Interviewer: What surface of the target does this binder cover?

Designer: A mostly helical one, on an AcrR family transcriptional regulator from Allocatelliglobosispora scoriae. A greasy patch sits in the middle, with charged side chains of both signs around it. Every gain, loss or tie we discuss is a computed estimate, not a laboratory measurement.

Interviewer: Here are the two chains, so that readers can follow the numbering.
The target: MDEIAELSGVSKPMVYAYLGTKDELFVACLNREAGRLLESVAGVIDPTLPPDQQLWRGLRAFFAYVGAHRDGWAVLYRQARSSEPFATELALMRRRMVDVIAEKLAAALEAEGRKVGEDELVTMAFALVGAGESLADRLADSPDEDPERTATRMMNAVWLGAGQLLHGEKWRPAPPAPEAAP
The starting binder, a 93-residue minibinder: MDEEEIRRLVRFIRRLLDDYRDNPRAIRFLAEQLRELDAEERRELLRKIADALSDDEDEEERRRARRIIEEMDDEESRRFVRIVEEVVEEYLQ

Backbone model:
């Protein structure tokens, strides 16, 4: 390697750095943007507040950030999710958000003296993240859409279900009807 | 920073932007990143750009570009960002 690189006039580190550095630059920008999004949301969470107020603060911060950085969302979180190495990095961040939300839901239930299965909480967290991502994609493509209205409408759509679950309510499919008695 | 140094750095930025010419949202995102960074973060990002793109030049040209970026003061860094924004507008036409 040493004699060949010297004779060719190209060092091994310089060739390696060129081939990898374009992706590393884009990954660094992705990580910076994702970190700023997470800090924006985490910075407004107050665990002493009721669960609906914690969810509201998080949703408001999330959609406010997306609304101020629509191109960043479109490029980094929506488009890059299908391309390695970005897809793996974003999937890890998405899973961390799911885990944090599930932990918040568990803490809210424990404060009310109730327990719900861990799988059910994780399922709810996945649903919240998925809904947030879908609405963020719409917001990023809609320059005139108001981020706070998006957050309020998502809160209205999901809190009745989440609030009912926190109070022990569960939707269940109806059992098959028995034959009617005469 | 003299006119030749500016042309050298602009050439490096144009080569980066060429990779994204079919993705105007990515081009706008990169310009936003440069505007929102503080002076030290901007220099660090520009150093990475120069390292990534200098491999097409001889080693002396690469070292010269990196030295120019590392020796920028805050006013020169802001001026360069304004120049990059003008180049970005050309790509968004």
């Amino acid at each position: 390697m040493d004699e060949i690189a010297e004779l060719s006039g190209v060092s091994k580190p310089m060739v390696y750095a060129y081939l990898g550095t374009k992706d590393e630059l884009f990954v660094a920008c992705l990580n910076r943007e994702a970190g700023r999004l997470l800090e924006s949301v985490a910075g407004v969470i107050d665990p002493t507040l009721p669960p609906d107020q914690q969810l509201w603060r998080g949703l408001r911060a999330f959609f406010a950030y997306v609304g101020a950085h629509r191109d960043g969302w479109a490029v980094l979180y929506r488009q890059a999710r299908s391309s390695e190495p970005f897809a793996t990095e974003l999937a890890l961040m998405r899973r961390r958000m799911v885990d944090v939300i599930a932990e918040k839901l568990a803490a809210a239930l424990e404060a009310e003296g109730r327990k719900v299965g861990e799988d059910e909480l994780v399922t709810m967290a996945f649903a919240l993240v998925g809904a947030g991502e879908s609405l963020a994609d719409r917001l990023a493509d809609s320059p005139d859409e108001d981020p706070e209205r998006t957050a309020t409408r998502m809160m209205n759509a999901v809190w009745l279900g989440a609030g009912q679950l926190l109070h022990g309510e569960k939707w269940r499919p109806a059992p098959p009807a028995p034959e009617a008695a005469p | 920073m003299d006119e030749e140094e500016i042309r050298r750095l602009v050439r490096f930025i144009r080569r980066l932007l060429d990779d994204y010419r079919d993705n105007p949202r990515a081009i706008r995102f990169l310009a936003e990143q440069l505007r929102e960074l503080d002076a030290e973060e901007r220099r660090e990002l520009l150093r990475k750009i120069a390292d990534a793109l200098s491999d097409d030049e001889d080693e002396e040209e690469r070292r010269r570009a990196r030295r120019i970026i590392e020796e920028m003061d805050d006013e020169e860094s802001r001026r360069f960002v304004r120049i990059v924004e003008e180049v970005v507008e050309e790509y968004l036409q």
How does that starting design sit on the surface?

Designer: In the model, helices 1, 2 and 3 of the binder do the work. Its Phe29 packs on the target's Cys29, Glu33, Gly72 and Leu76, and its Ala26 rests on the target's Val75. Leu16, Leu45 and Ile49 all lean on the target's Leu25. Around them run charge pairs: binder Arg25 with target Asp71 and Asp141, Arg28 with Asp71, Asp19 with Lys22, Glu36 with Arg36, and Glu41 with Arg32.

Interviewer: The first round pairs A26K on helix 2 with L45K on helix 3. What do they do to the interaction with the target?

Designer: They are predicted to loosen it, so the parent sequence stays as it is. Ala26 was touching Val75 and Leu45 was touching Leu25, both greasy neighbours. The model can't place the new lysines reliably, so their contacts can't be read. A likely reason is that a positive charge is poorly suited to either spot, though the pair doesn't show which lysine costs more.

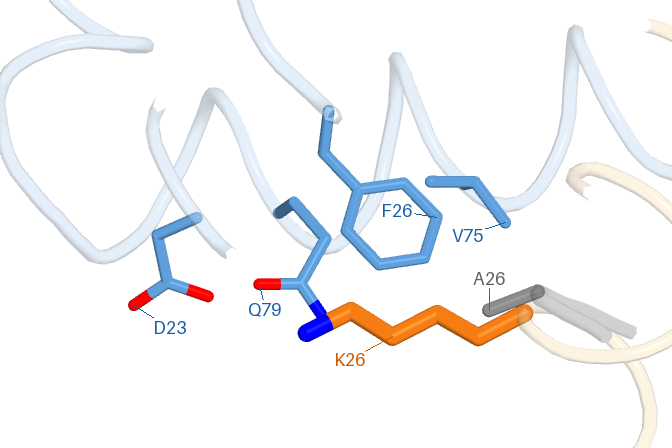
A26K in close-up, with the old side chain in gray, the new one in orange and the target's Phe26, Val75 and Gln79 among the residues in blue. In every panel, a dashed line is a polar contact in that particular model; some don't hold up in repeat predictions, and the text doesn't count them.

Interviewer: Next come N23A, in the loop before helix 2, and R25Q and F29L on that helix. Do they compromise binding relative to the parent sequence?

Designer: Yes, the prediction is a plain loss, and none of the three is kept. Asn23 had a hydrogen bond to the target's Gln79, Arg25 had its salt bridges to Asp71 and Asp141, and Phe29 filled the greasy patch. No dependable pose comes back for the replacements. Glutamine carries no charge to pair with those aspartates, which may be part of the cost, but the three changes can't be separated.

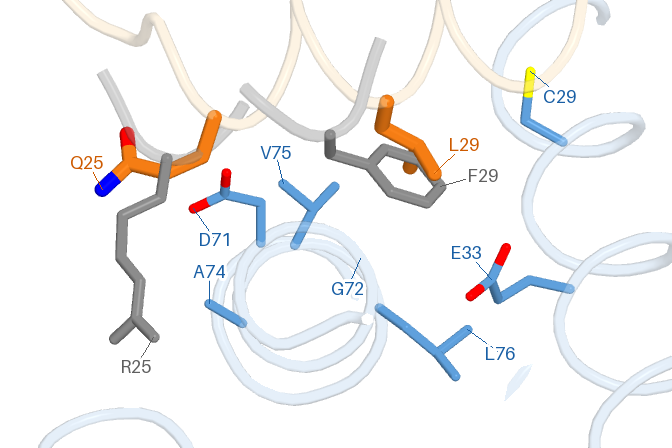
R25Q and F29L, drawn with the target's Cys29, Asp71, Val75 and Leu76 among the neighbours.

Interviewer: Round three is a single substitution, A26V. Compare it with the parent sequence: which is expected to bind more tightly?

Designer: The A26V variant, by a large predicted margin, and it becomes the new parent sequence. Val26 still packs on the target's Val75 and now reaches Gln79 too. The pose shifts: binder Phe12 gains contact with Thr21, Lys22 and Leu25, while Gln33 loses a hydrogen bond to Arg32 and Leu37 loses its packing there. Valine probably helps by offering more greasy surface than alanine.

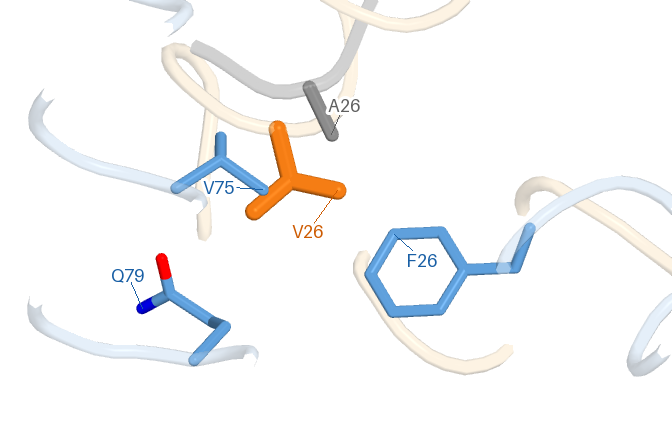
A26V beside the target's Phe26, Val75 and Gln79.

Interviewer: With Val26 in place, R28K on helix 2 is combined with E41F on helix 3. Should this be considered a gain-of-binding variant?

Designer: No, it is predicted to lose binding heavily, and the parent sequence stands. Arg28 had a salt bridge with the target's Asp71, and Glu41 had one with Arg32. The new side chains have no trustworthy placement. Lysine at least keeps its positive charge, whereas phenylalanine can't form a salt bridge with Arg32. That makes E41F a reasonable suspect, but only a suspect.

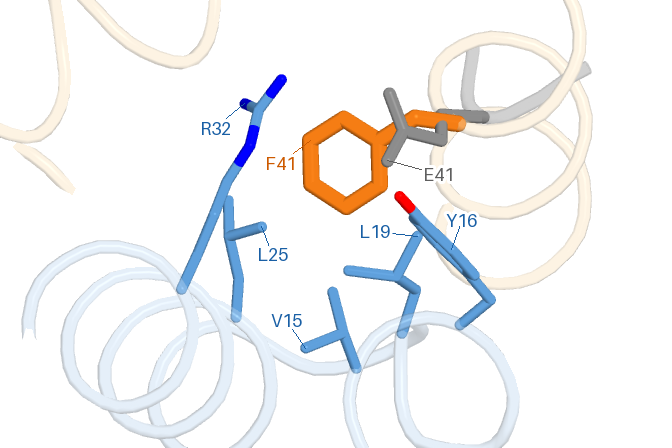
E41F laid onto the earlier design's pose, near the target's Leu19, Leu25 and Arg32.

Interviewer: E41F returns in the next round, alongside R25W and V26Q on helix 2. What happens to the interaction?

Designer: It loosens a great deal in the prediction, and nothing is carried forward. Three working contacts are disturbed at once: Arg25 with Asp71 and Asp141, Val26 with Val75 and Gln79, and Glu41 with Arg32. The model has no firm position for the replacements. Two of them remove a charge that was paired with the target, which probably hurts, though the shares can't be divided.

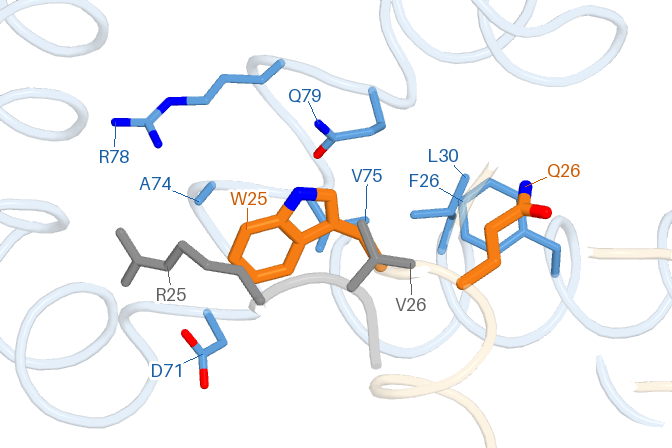
R25W and V26Q laid onto the earlier design's pose, with the target's Phe26, Asp71, Val75 and Arg78 among the residues shown.

Interviewer: Now R15K on helix 1 and R28H on helix 2. Do they compromise binding?

Designer: Yes, severely, according to the prediction, so both are dropped. Arg15 was only just within reach of the target's Lys22, and Lys15 has no lasting contact. His28 still packs on Asp71, but the salt bridge is gone, perhaps because histidine is often uncharged. The pose also moves, and Phe12 loses Thr21, Lys22 and Leu25.

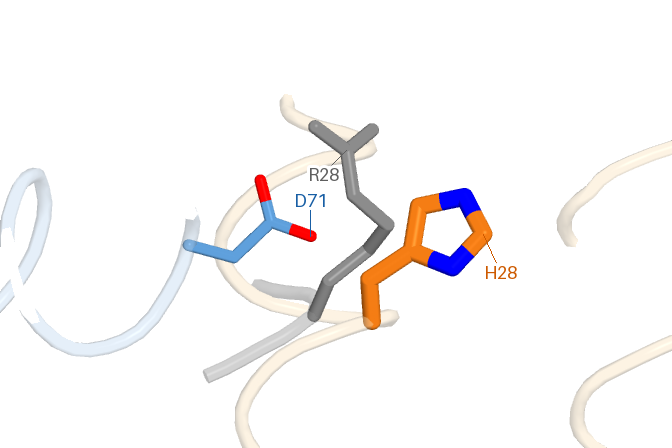
R28H next to the target's Asp71.

Interviewer: The following round has Y20F on helix 1, with R25H and Q33E on helix 2. Which is modelled as the tighter binder, this variant or the parent sequence?

Designer: The parent sequence, by a wide margin. In it, Tyr20 packs on the target's Phe26, Arg25 holds its two aspartates, and Gln33 touches Cys29 and hydrogen-bonds to the target's Glu33. The variant's own contacts are too uncertain to read. One plausible problem is that Q33E puts a negative charge close to the target's Glu33, but the round doesn't isolate it.

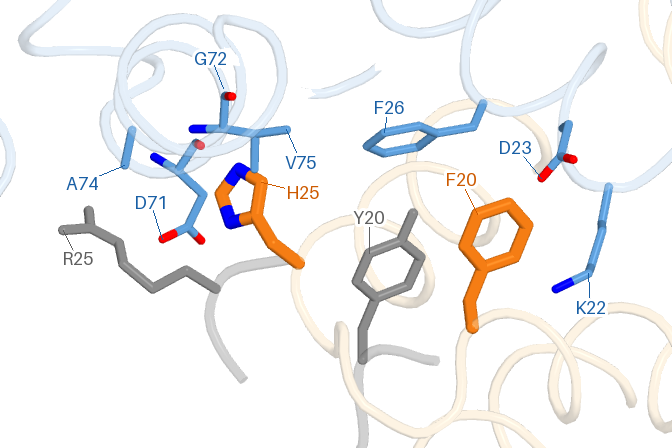
Y20F and R25H laid onto the earlier design's pose, with the target's Lys22, Phe26, Asp71 and Val75 among the neighbours.

Interviewer: L16F on helix 1 is joined by L37A, in the loop after helix 2. Is this a gain-of-binding variant?

Designer: Yes, it is predicted to gain binding, and both substitutions enter the parent sequence. Leu16 was packing on the target's Lys22, and Phe16 covers Lys22 and Leu25. Position 37 is marginal before and after, just grazing Arg32. The pose shifts again: Val26 adds Phe26, and Phe29 adds Asp71 and Leu76, while Phe12 gives up its three contacts. The larger aromatic ring probably contributes, though this pairing alone can't prove it.

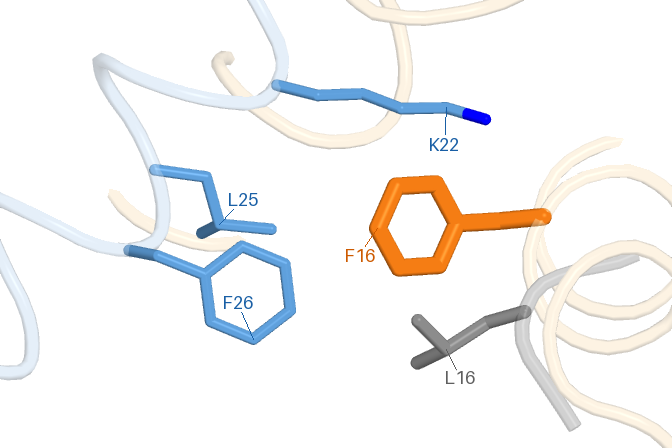
L16F with the target's Lys22, Leu25 and Phe26, the old binder laid onto the new pose.

Interviewer: E70D sits on helix 4. What does it do to the interaction?

Designer: Nothing notable; the interaction is predicted to hold, and the parent sequence is left unchanged. Neither Glu70 nor Asp70 has a steady contact with the target, and the negative charge is the same. Glu41 does pick up a salt bridge with the target's Arg36 in this model, but the overall prediction hardly moves.

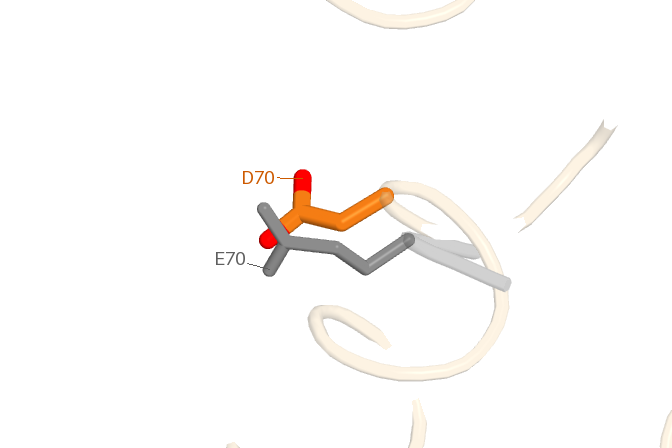
E70D on helix 4, with no target residue close enough to be drawn.

Interviewer: Then F29A on helix 2 and E41K on helix 3. Do they compromise binding relative to the parent sequence?

Designer: Yes, the predicted loss is large, and neither is retained. Phe29 was touching six target residues: Phe26, Cys29, Asp71, Gly72, Val75 and Leu76. Glu41 was paired with Arg32. The replacements can't be placed with confidence. Alanine is far too small to cover what phenylalanine covered, and lysine would face Arg32 with the same charge, so either could be responsible.

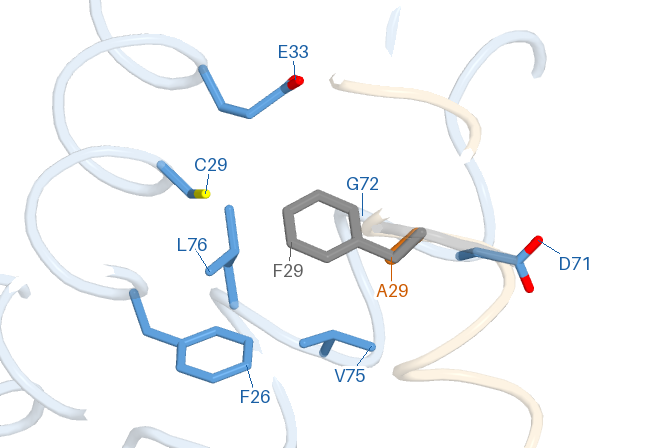
F29A laid onto the earlier design's pose, with the target's Phe26, Cys29, Gly72 and Leu76 among the residues shown.

Interviewer: F16V is tried by itself. Which is expected to bind more tightly, the variant or the parent sequence?

Designer: The parent sequence, plainly, so Phe16 stays. Val16 only grazes the target's Leu25 and no longer packs on Lys22. Tyr20 also loses Phe26, and Phe29 trades Asp71 and Leu76 for Leu30 and Glu33. With a single substitution, the loss does belong to position 16, and valine's smaller size is the likely reason.

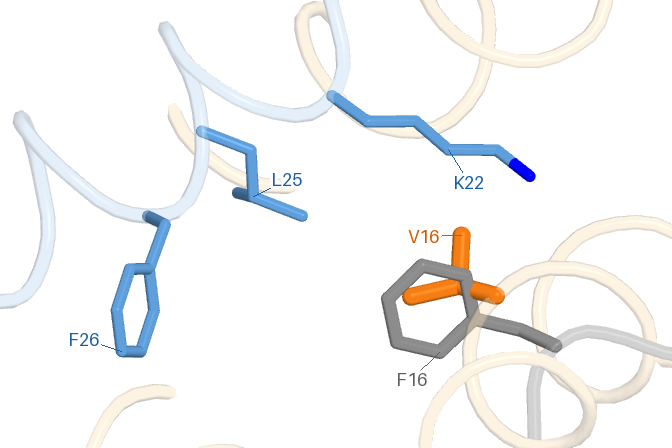
F16V beside the target's Lys22, Leu25 and Phe26.

Interviewer: Helix 2 changes twice in the next round, with R25Y and L30F. Does this variant gain binding?

Designer: No, it is predicted to lose binding by a large margin, and the parent sequence remains. Tyr25 packs on the target's Val75 but has none of arginine's links to Arg70, Asp71, Ala140 and Asp141. Leu30 was packing on Phe26, and Phe30 has no steady contact. Val26 loses Val75 as well. Tyrosine's lack of a positive charge probably matters, with L30F as a possible second cause.

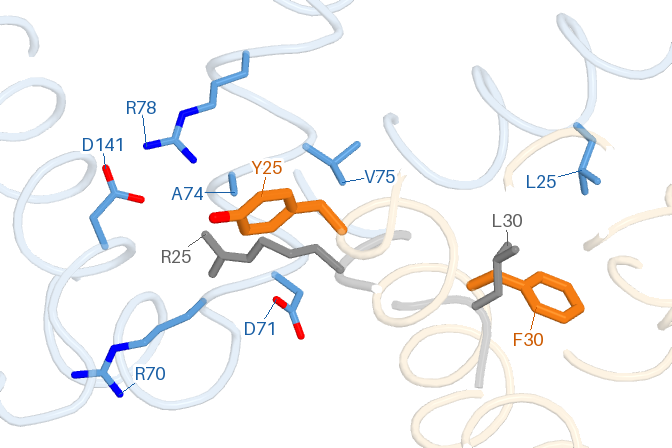
R25Y and L30F, with the target's Asp71, Val75, Arg78 and Asp141 among the neighbours.

Interviewer: E32Q on helix 2 comes with K48L and A50V on helix 3. What is the effect on the interaction?

Designer: They are predicted to tighten it, and all three join the parent sequence. Glu32 was only near Ala68 and His69; the side chain of Gln32 hydrogen-bonds to the backbone of Ala68. Lys48 packed on Leu25 and Ala28, while Leu48 keeps only Leu25, a greasy partner that may suit it better. Position 50 has no steady contact either way. Elsewhere, Glu36 gains a hydrogen bond to His69 and Glu41 a salt bridge with Arg36, while Leu30 leaves Phe26. The credit can't be divided.

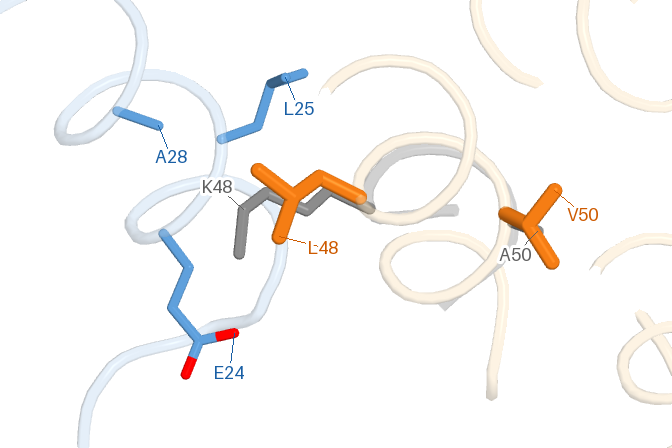
K48L and A50V near the target's Glu24, Leu25 and Ala28.

Interviewer: Now Q32L on helix 2 and I49P on helix 3. Do they compromise binding?

Designer: Yes, the prediction is a large loss, and both are discarded. Leu32 lacks the hydrogen bond to Ala68 and merely skims Ala68 and His69. Ile49 packed on the target's Leu25, and Pro49 has no steady contact. Small gains, Leu30 on Phe26 and Leu48 on Glu24, don't make up for it. Proline commonly disrupts helices, so I49P may be the heavier blow, but that is an inference.

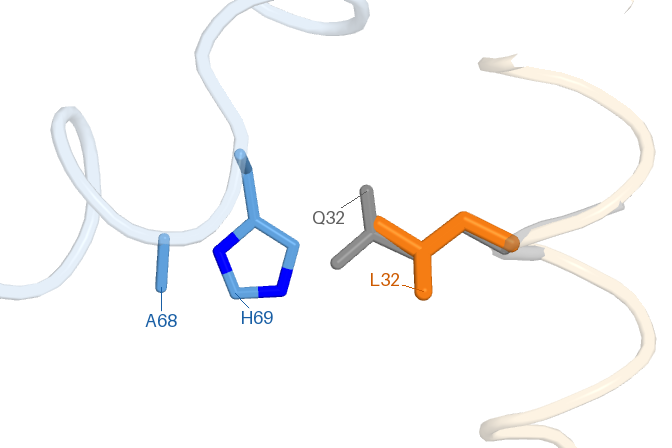
Q32L beside the target's Ala68 and His69.

Interviewer: E36A on helix 2 goes with E41L and L48E on helix 3. Which is predicted to bind more tightly, this variant or the parent sequence?

Designer: The parent sequence, by far. Glu36 had a salt bridge with the target's Arg36 and a hydrogen bond to His69, and Ala36 touches nothing steadily. Leu41 still packs on Arg32 but gives up salt bridges to Arg32 and Arg36. Glu48 still packs on Leu25. Gln32 loses Ala68, and Ile49 loses Leu25. Removing two negative charges that face arginines is a likely cause, with L48E not ruled out.

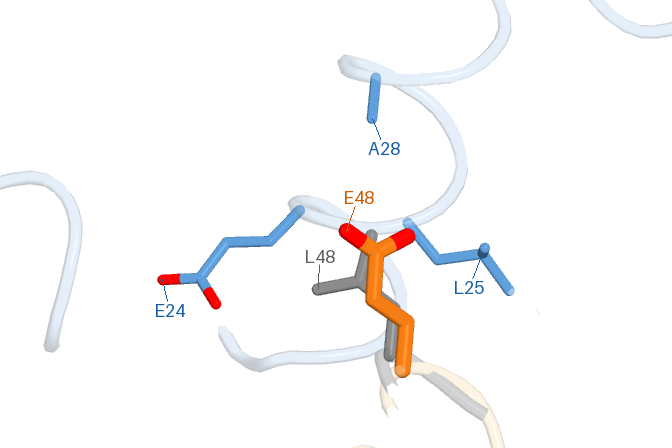
L48E near the target's Glu24, Leu25 and Ala28.

Interviewer: And F16D on helix 1 with R25D on helix 2: a gain-of-binding variant?

Designer: No, it is predicted to lose binding heavily, and the parent sequence is unchanged. Phe16 was packing on Lys22 and Leu25, and Arg25 was paired with Asp71 and Asp141. The aspartates have no reliable pose. R25D reverses the charge opposite two target aspartates, so repulsion is a fair guess, but F16D may add to the damage.

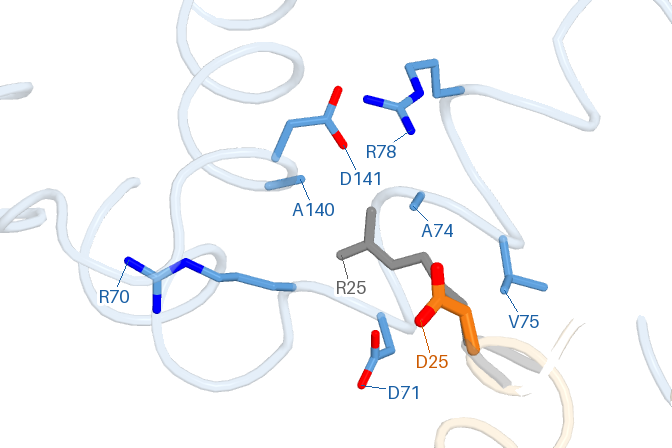
R25D laid onto the earlier design's pose, with the target's Arg70, Asp71, Arg78 and Asp141 among the residues shown.

Interviewer: So which design is the overall best?

Designer: The one from the round with E32Q, K48L and A50V, which also carries A26V, L16F and L37A. It is predicted to bind far better than the starting design, and its modelled interface is confident.
The final sequence: MDEEEIRRLVRFIRRFLDDYRDNPRVIRFLAQQLREADAEERRELLRLIVDALSDDEDEEERRRARRIIEEMDDEESRRFVRIVEEVVEEYLQ

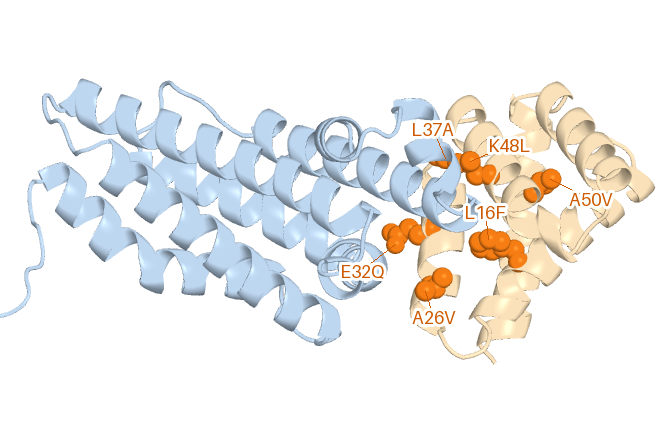
The whole final complex, with the target in pale blue, the binder in pale orange and the side chains that differ from the start as orange spheres.

Interviewer: What does this target want from a binder?

Designer: The predictions favor a greasy centre with matched charges around it. At position 26, valine beats alanine in a clean comparison, and at 16, phenylalanine beats valine. Phenylalanine also looks right at 29, where leucine and alanine both appear in losing combinations. Leu45 and Ile49 seem worth keeping against the target's Leu25.

For charge, position 25 favors arginine, facing Asp71 and Asp141: glutamine, tryptophan, histidine, tyrosine and aspartate all sit in losing variants, though never alone. Arg28 likewise seems suited to Asp71, and Glu36 and Glu41 to Arg32 and Arg36. Gln32 looks useful for its hydrogen bond to Ala68.

What to avoid, on these predictions, is charge in the greasy centre, small side chains where phenylalanine fills space, proline in helix 3, and lost or reversed charges opposite the target's aspartates and arginines. Many of those warnings come from combined substitutions, so they are best held as likely rather than settled.